Mutating a nanobody against a Bacteroidota regulator of ribonuclease activity B domain-containing protein

Target sequence: MQTDLTQLKSIFIKMNEDGFDTKSSLKWSFYFIDTRKDKLELLFRELKDYNYVIEKFDFNKDDEWVLQVSKIDSLTPEKLHKRNIAFNELADFYDAKLYDGWDVEKL

Starting nanobody (VHH) sequence: QVQLQESGGGLVQAGGSLRLSCAASGYDFSDLAMAWYRQAPGKEREFVAAIDTNGVTTYADSVKGRFTISRDNAKNTVYLQMNSLKPEDTAVYYCAARPVAVLDSDIYWGQGTQVTVSS

Predicted structure:
């Protein structure tokens, strides 16, 4: 996933304008993709120690596994930028195809 | 801070076997996830195998059934046993480590060891 701190700051401004209180605890989701389930399972074993939980782990119509993990967290643009860098590196280490991105929802 | 030193590379005939070792220092080895990557001249670095802190493994499709990754935490060492070697396995093999106790940590790389498989 490409990540740019300036872009994230702009996204956080828009999220606040749209009614997200980004200073509060929100449910943050993160998405990993690979053609093989076992690589994503290894990746998740590491995330489990940081209190991430599986929201969804399904095989899609494009012959890829999609792992959605989530955590209730209070992130800033700077913290999310670091998280995106760390998740790109985590995916790379286990040879997962892609860290695909994030989304957020109100609690 | 994590330092990695590969050894065991060399010249081997096709169909032969070779065992690579990677000694790690500067961090608690039991908290390192370990991997092997390889790079042939003019190609991108490619994944070979990984082993997590609990000994769970994964392999590239091209090496499944021929290569085995293992770890010896008492010796701070990860191994790659390579059997049924093919000329296409010729590459520089790199050891990689990732501290699992710190989510924001970097991947650490060794200097590499050459494996050459002659036909």
């Amino acid at each position: 996933m490409q990540t740019d701190l300036t872009q994230l700051k702009s996204i956080f401004i828009k999220m606040n304008e749209d009614g997200f209180d980004t200073k509060s605890s929100l449910k943050w989701s993160f998405y990993f993709i690979d053609t093989r389930k076992d690589k994503l399972e290894l990746l998740f074993r590491e995330l489990k120690d940081y209190n991430y939980v599986i929201e969804k782990f399904d095989f899609n119509k494009d012959d890829e596994w999609v792992l959605q993990v989530s955590k209730i967290d209070s992130l800033t643009p700077e913290k999310l930028h670091k998280r995106n860098i760390a998740f790109n590196e985590l995916a790379d280490f286990y040879d997962a195809k892609l860290y695909d991105g994030w989304d957020v929802e109100k609690l | 801070q994590v330092q990695l030193q590969e050894s065991g590379g060399g010249l081997v005939q096709a169909g032969g076997s070779l065992r690579l070792s990677c000694a790690a220092s500067g961090y608690d080895f039991s908290d390192l996830a370990m991997a092997w990557y390889r790079q042939a001249p003019g190609k991108e670095r490619e994944f070979v195998a990984a082993i997590d802190t609990n000994g769970v493994t994964t392999y590239a499709d091209s090496v499944k059934g021929r290569f085995t990754i293992s770890r010896d935490n008492a010796k701070n060492t990860v191994y790659l046993q390579m059997n049924s070697l093919k000329p296409e396995d010729t590459a520089v093999y790199y050891c990689a480590a990732r501290p699992v106790a710190v989510l924001d940590s970097d991947i650490y790389w060794g200097q590499g060891t050459q494996v050459t498989v002659s036909s």

The site on this Bacteroidota protein was largely helical. Target F93 lay against binder A33, A35, R98 and I107, while target L42 and Y94 met the binder's CDR2 loop and target Y50 hydrogen-bonded to the CDR3 backbone. Target R36, R45 and E46 formed salt bridges with binder D61, D52 and R98, respectively.

All structures and binding effects here were predicted by a model, and none is an experimental finding. Residues are numbered sequentially along each chain, without an antibody scheme. Each round mutated the working design, meaning the best nanobody so far.

Round 1 tried A33->F + V100->S + L103->V. A33 had touched target F93, V100 target E46 and Y50, and L103 target Y50 and F87. The prediction placed the variant far below the working design. F33 reached target E46 as well as F93, and S100 hydrogen-bonded to Y50, but V103 only grazed target A86, and the backbone at 102 and 103 let go of Y50. Crowding at 33 or a loosened CDR3 could have been responsible.

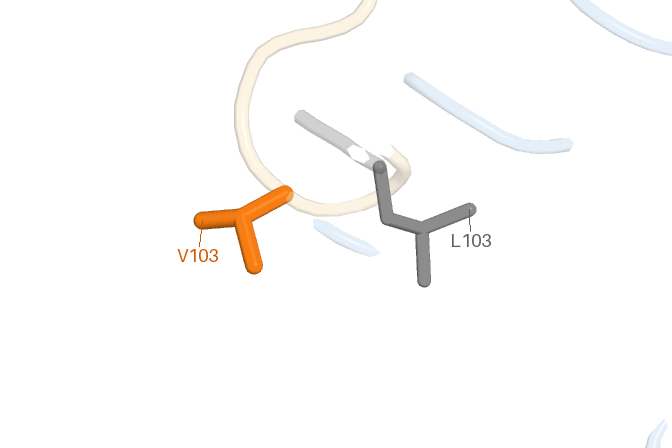
L103->V is shown with the old binder laid onto the new pose, the old side chain gray and the new orange; target residues, blue in other close-ups, are too distant to be drawn. The close-ups each come from a single predicted structure, whose polar contacts are dashed; the text follows the consensus of the predictions, so the two can differ.

Round 2 tried A33->V + D52->P + A97->L. A33 had rested on target F93, which A97 only brushed, and D52 had contacted target L42 and R45. On evaluation, this variant was predicted to bind far more weakly than the working design. No reliable pose emerged. Proline cannot keep the R45 salt bridge, but any of the mutations might have contributed.

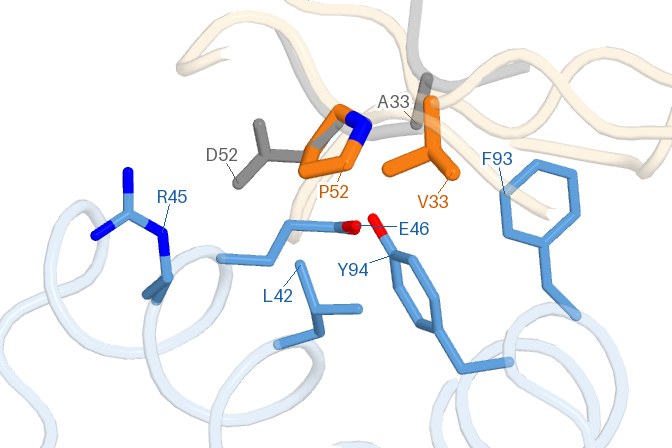
A33->V + D52->P, laid onto the earlier pose, with target L42, R45, E46, F93 and Y94.

Round 3 introduced A97->W + R98->Y + D106->N. A97 had been at the edge of target F93, R98 against target E46, L90 and F93, and D106 near the like-charged target E89. With these mutations, modelled binding appeared greatly diminished. The binder could not be placed with confidence, so loss of the E46 salt bridge and excess bulk were only possible causes.

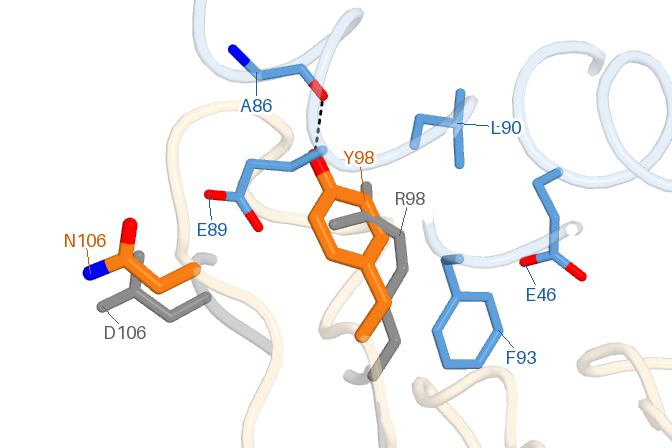
R98->Y + D106->N with target E46, E89, L90 and F93.

Round 4 combined T58->R + L103->F. T58 had hydrogen-bonded to target R36 and D38, and L103 had lain against target Y50 and F87. The predicted outcome was a steep decline in binding, with no trustworthy pose. Arginine may have been repelled by target R36 and K39, or phenylalanine may have fitted poorly.

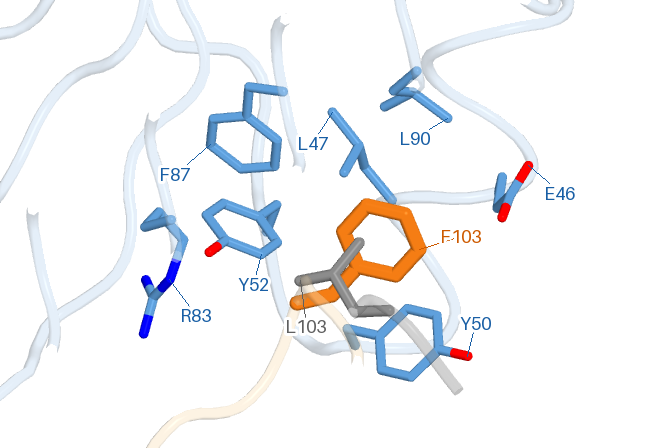
L103->F with target L47, Y50, Y52, R83 and F87.

Round 5 tried N54->F + L103->E. N54 had scarcely reached target R45, while L103 had contacted target Y50 and F87. Engineered into the working design, the pair roughly preserved predicted binding and was not kept. F54 leaned on R45, and E103 traded the leucine's contacts for a salt bridge with target R83. Gains and losses may have cancelled.

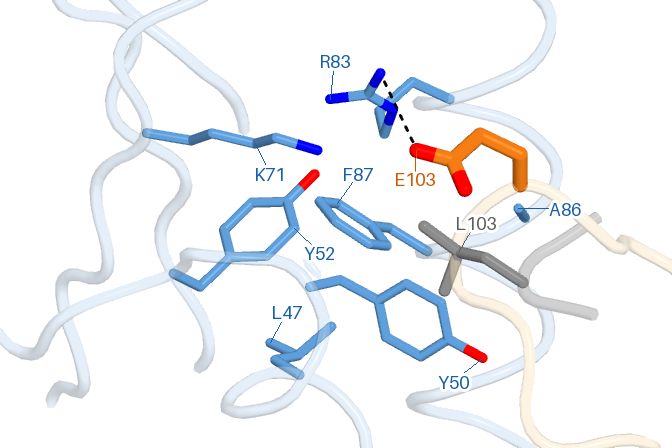
L103->E with target Y50, R83, A86 and F87.

Round 6 made A101->W, at a residue whose backbone had hydrogen-bonded to target Y50. The resulting nanobody was predicted to be a looser binder than the working design. W101 lay against target D49 and the hydrogen bond was gone, suggesting that the large ring had shifted the loop.

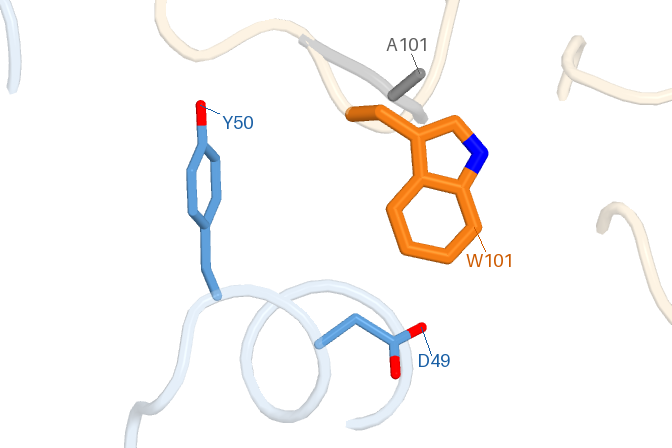
A101->W with target D49 and Y50.

Round 7 paired T58->E + D106->R. T58 had hydrogen-bonded to target R36 and D38, and D106 had sat near target E89. The prediction put the variant about level with the working design, which stayed unchanged. E58 lost those hydrogen bonds and rested on target K39 and L42, while R106 hardly met E89. Either relief of charge repulsion offset a loss, or neither mutation mattered much.

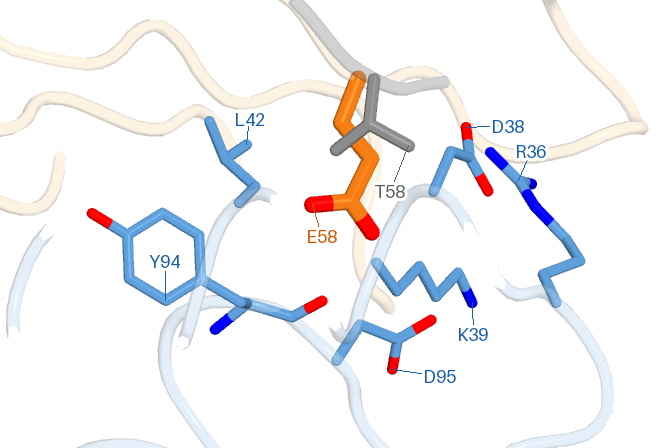
T58->E with target R36, D38, K39 and L42.

Round 8 tried A50->W, where the binder's alanine had packed against target Y94. Once evaluated, the variant was expected to bind far more weakly. It had no dependable pose, probably because a space suited to a methyl group could not hold an indole ring.

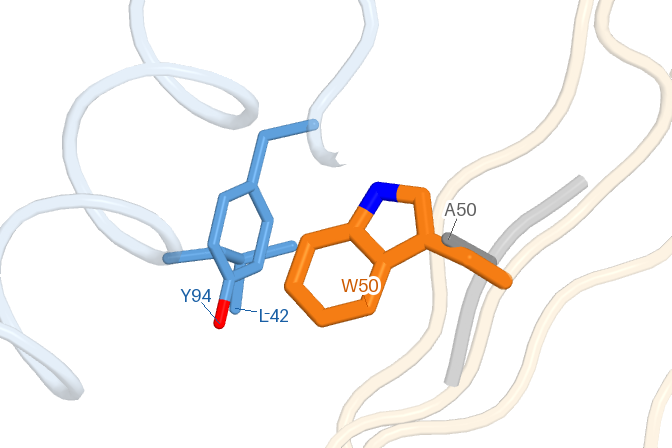
A50->W with target L42 and Y94.

Round 9 introduced Y59->R + V102->M. These residues had hydrogen-bonded through their backbones to target R36 and Y50, respectively. In the presence of the pair, computed binding appeared essentially unaffected, and it was set aside. Both bonds survived, as is reasonable for contacts made by the main chain.

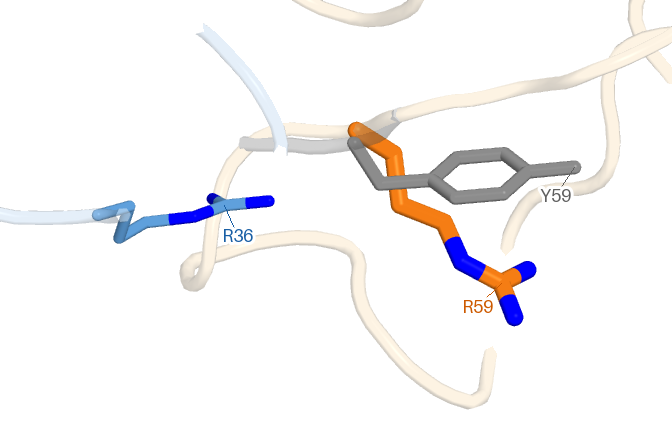
Y59->R with target R36.

Round 10 made S105->H, at a serine that had only skirted target E89. The predicted outcome was no appreciable change, and serine stayed. Histidine made equally little contact, suggesting a peripheral position.

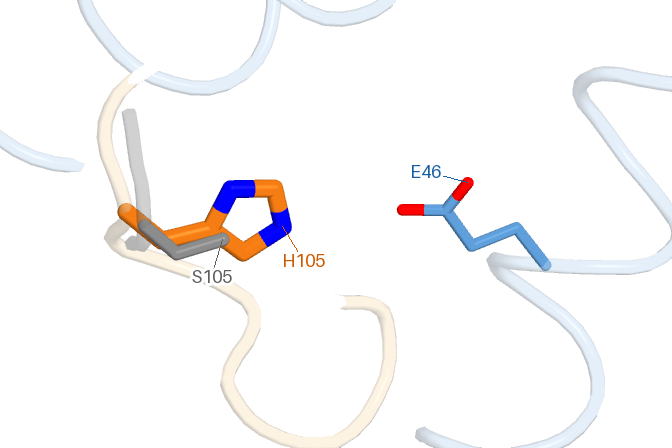
S105->H with target E46.

Round 11 tried A33->D, replacing a methyl group that had rested on target F93. Built into the working design, it loosened predicted binding sharply. No confident placement was found, but burying a carboxylate against an aromatic ring is generally costly. Every variant with something larger than alanine here had fared badly, so size may also have mattered.

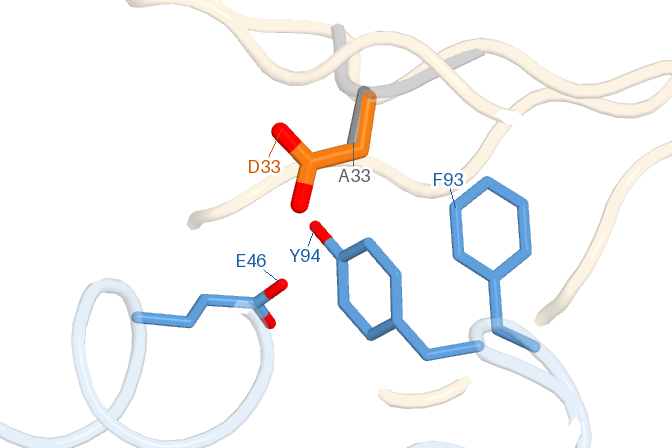
A33->D, laid onto the earlier pose, with target E46, F93 and Y94.

Round 12 combined T58->F + V100->K. T58 had contacted target R36, D38 and L42, and V100 target E46 and Y50. The result was modelled as a much looser binder. F58 spread over target R36, D38, K39 and L42 without hydrogen bonds, and K100 left E46 for a salt bridge with target D49. Binder A50 lost contact with target Y94, so the bulkier residues may have displaced the central packing.

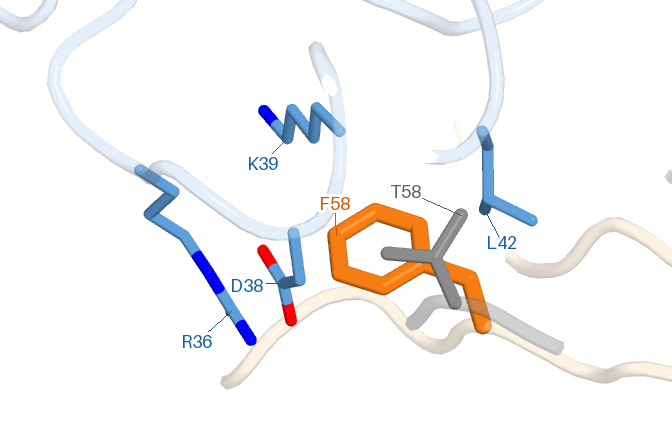
T58->F with target R36, D38, K39 and L42.

Round 13 made A97->M, where alanine had just brushed target F93. The prediction ranked it below the working design. Methionine engaged F93 no better, so the contacts did not explain the decline.

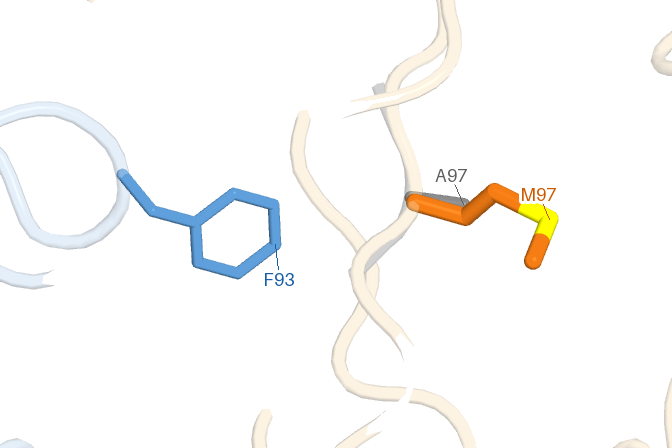
A97->M with target F93.

Round 14 tried Y59->F, at the residue whose backbone had bonded to target R36. This variant was predicted to bind about as strongly as the working design and was not adopted. The bond remained, and the tyrosine hydroxyl seemed dispensable.

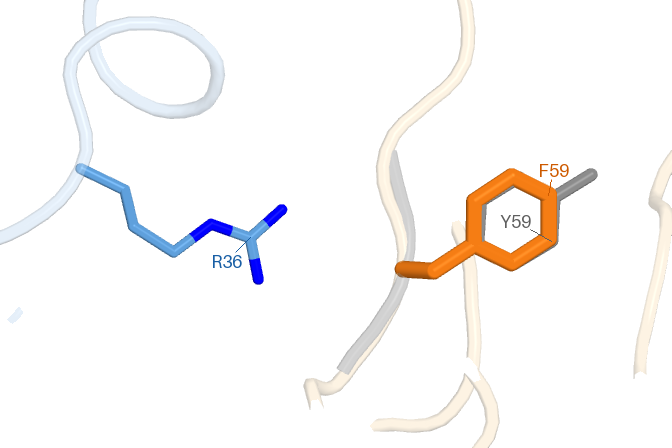
Y59->F with target R36.

Round 15 introduced V102->N, where the backbone had hydrogen-bonded to target Y50. With this mutation, modelled binding appeared enhanced, and the variant became the working design. N102 kept the bond, and neighboring binder L103 gained contact with target Y52. The benefit may have been indirect, since asparagine allows backbone shapes that valine disfavors.

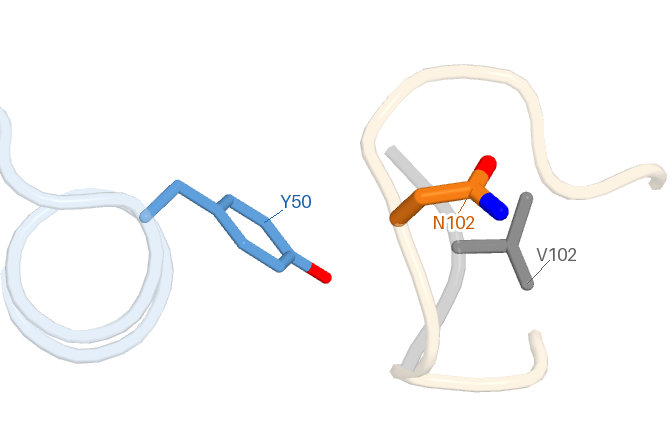
V102->N with target Y50.

Round 16 tried Y59->K + R98->P + D104->Y. Y59 had bonded to target R36, R98 had paired with target E46 and lain on F93, and D104 had grazed target K82 and A86. The computed outcome was a large decline in binding. K59 kept its backbone bond and Y104 reached target K82 and R83, but P98, though touching E46 and F93, made no salt bridge. Binder A50 and V100 also lost packing. Proline was a plausible cause, although it was never tested alone.

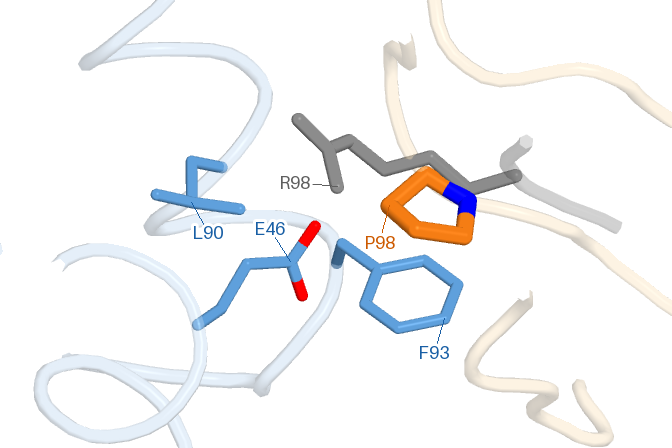
R98->P with target E46, L90 and F93.

Round 17 made D52->E, at the binder aspartate that had touched target L42 and paired with R45. Placed in the working design, it greatly loosened predicted binding. E52 retained the salt bridge and added packing on target R45 and Y94, so its contacts offered no clear explanation. The extra methylene may have strained a closely fitted spot.

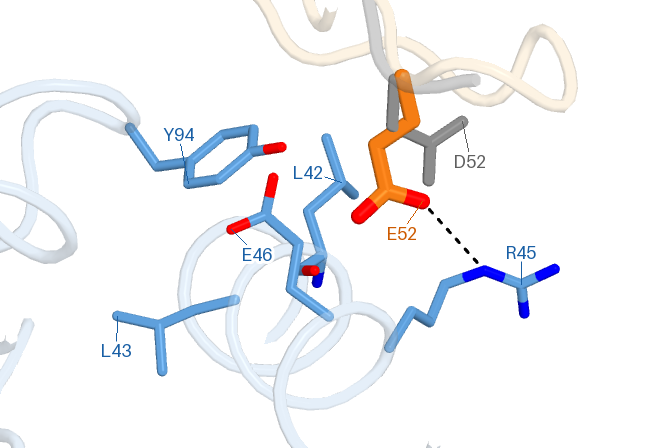
D52->E with target L42, R45 and Y94.

Round 18 combined T58->V + D104->E. T58 had hydrogen-bonded to target R36 and D38 and touched K39 and L42, while D104 had hardly reached target K82 and A86. The resulting nanobody was predicted to be a tighter binder, and both mutations were carried forward. V58 packed against D38 and L42, and E104 against K82 and A86. Binder R98 gained packing while L103 lost some. Valine may have suited the nonpolar L42 without adding bulk, and glutamate offered longer reach, but their effects were not separated.

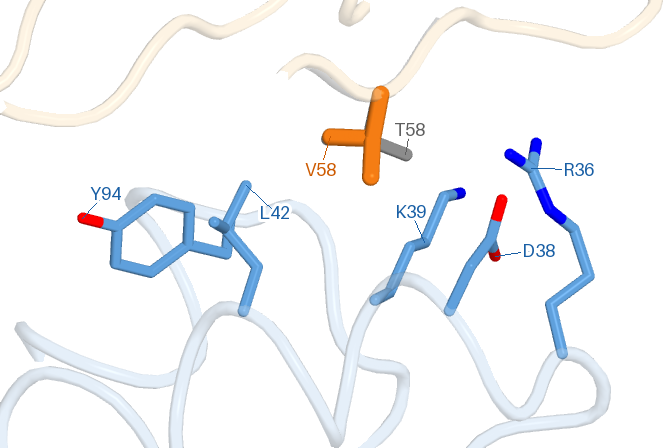
T58->V with target R36, D38, K39 and L42.

Round 19 tried N54->G + V100->T + D106->P. N54 had skimmed target R45, V100 had contacted target E46 and Y50, and D106 had sat near the negative target E89. The prediction placed the variant above the working design, and all three mutations were kept. T100 preserved the valine's contacts, while G54 and P106 made almost none. Removing charge repulsion or adjusting loop shape could have helped, though no single mutation could be credited.

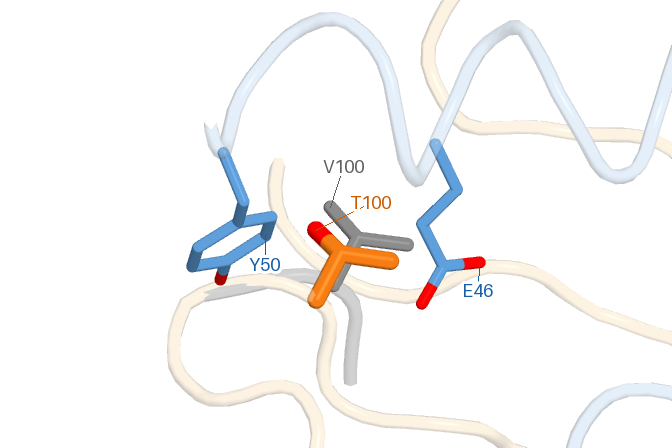
V100->T with target E46 and Y50.

The best design overall thus carried N54->G + T58->V + V100->T + V102->N + D104->E + D106->P. It was predicted to bind far better than the starting nanobody. In its confidently modelled interface, binder E104 formed a salt bridge with target R83, and binder L103 lay against target L47, Y50 and F87.

Final sequence: QVQLQESGGGLVQAGGSLRLSCAASGYDFSDLAMAWYRQAPGKEREFVAAIDTGGVTVYADSVKGRFTISRDNAKNTVYLQMNSLKPEDTAVYYCAARPTANLESPIYWGQGTQVTVSS

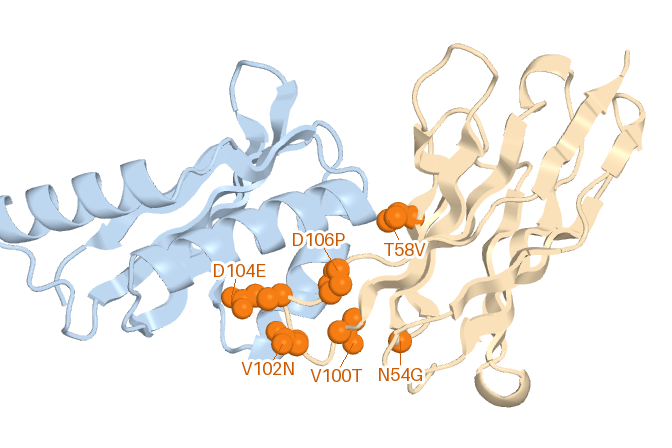
The final complex, with the target pale blue, the binder pale orange and side chains that differ from the start as orange spheres.

Taken together, the predictions favored small binder residues against target F93 and Y94, namely alanine at 33 and 50, and also at nearby 97. Around this core they favored aspartate at 52 for target R45 and arginine at 98 for target E46. Binder A35, Y37, F47, V56, D61 and I107 also carried contacts but were never varied. The best combinations had a compact valine at 58 beside target L42, a CDR3 backbone bonded to target Y50 through T100, A101 and N102, glutamate at 104 near target R83, and no negative charge at 106.

Binder positions 59 and 105 tolerated substitution, as did 54 and 103 in one pairing. The predictions argued against charge at 33, added bulk at 50, 97 or 101, and a longer acid at 52. Less certainly, because these came only in combinations, they also argued against replacing R98 or placing arginine or phenylalanine at 58.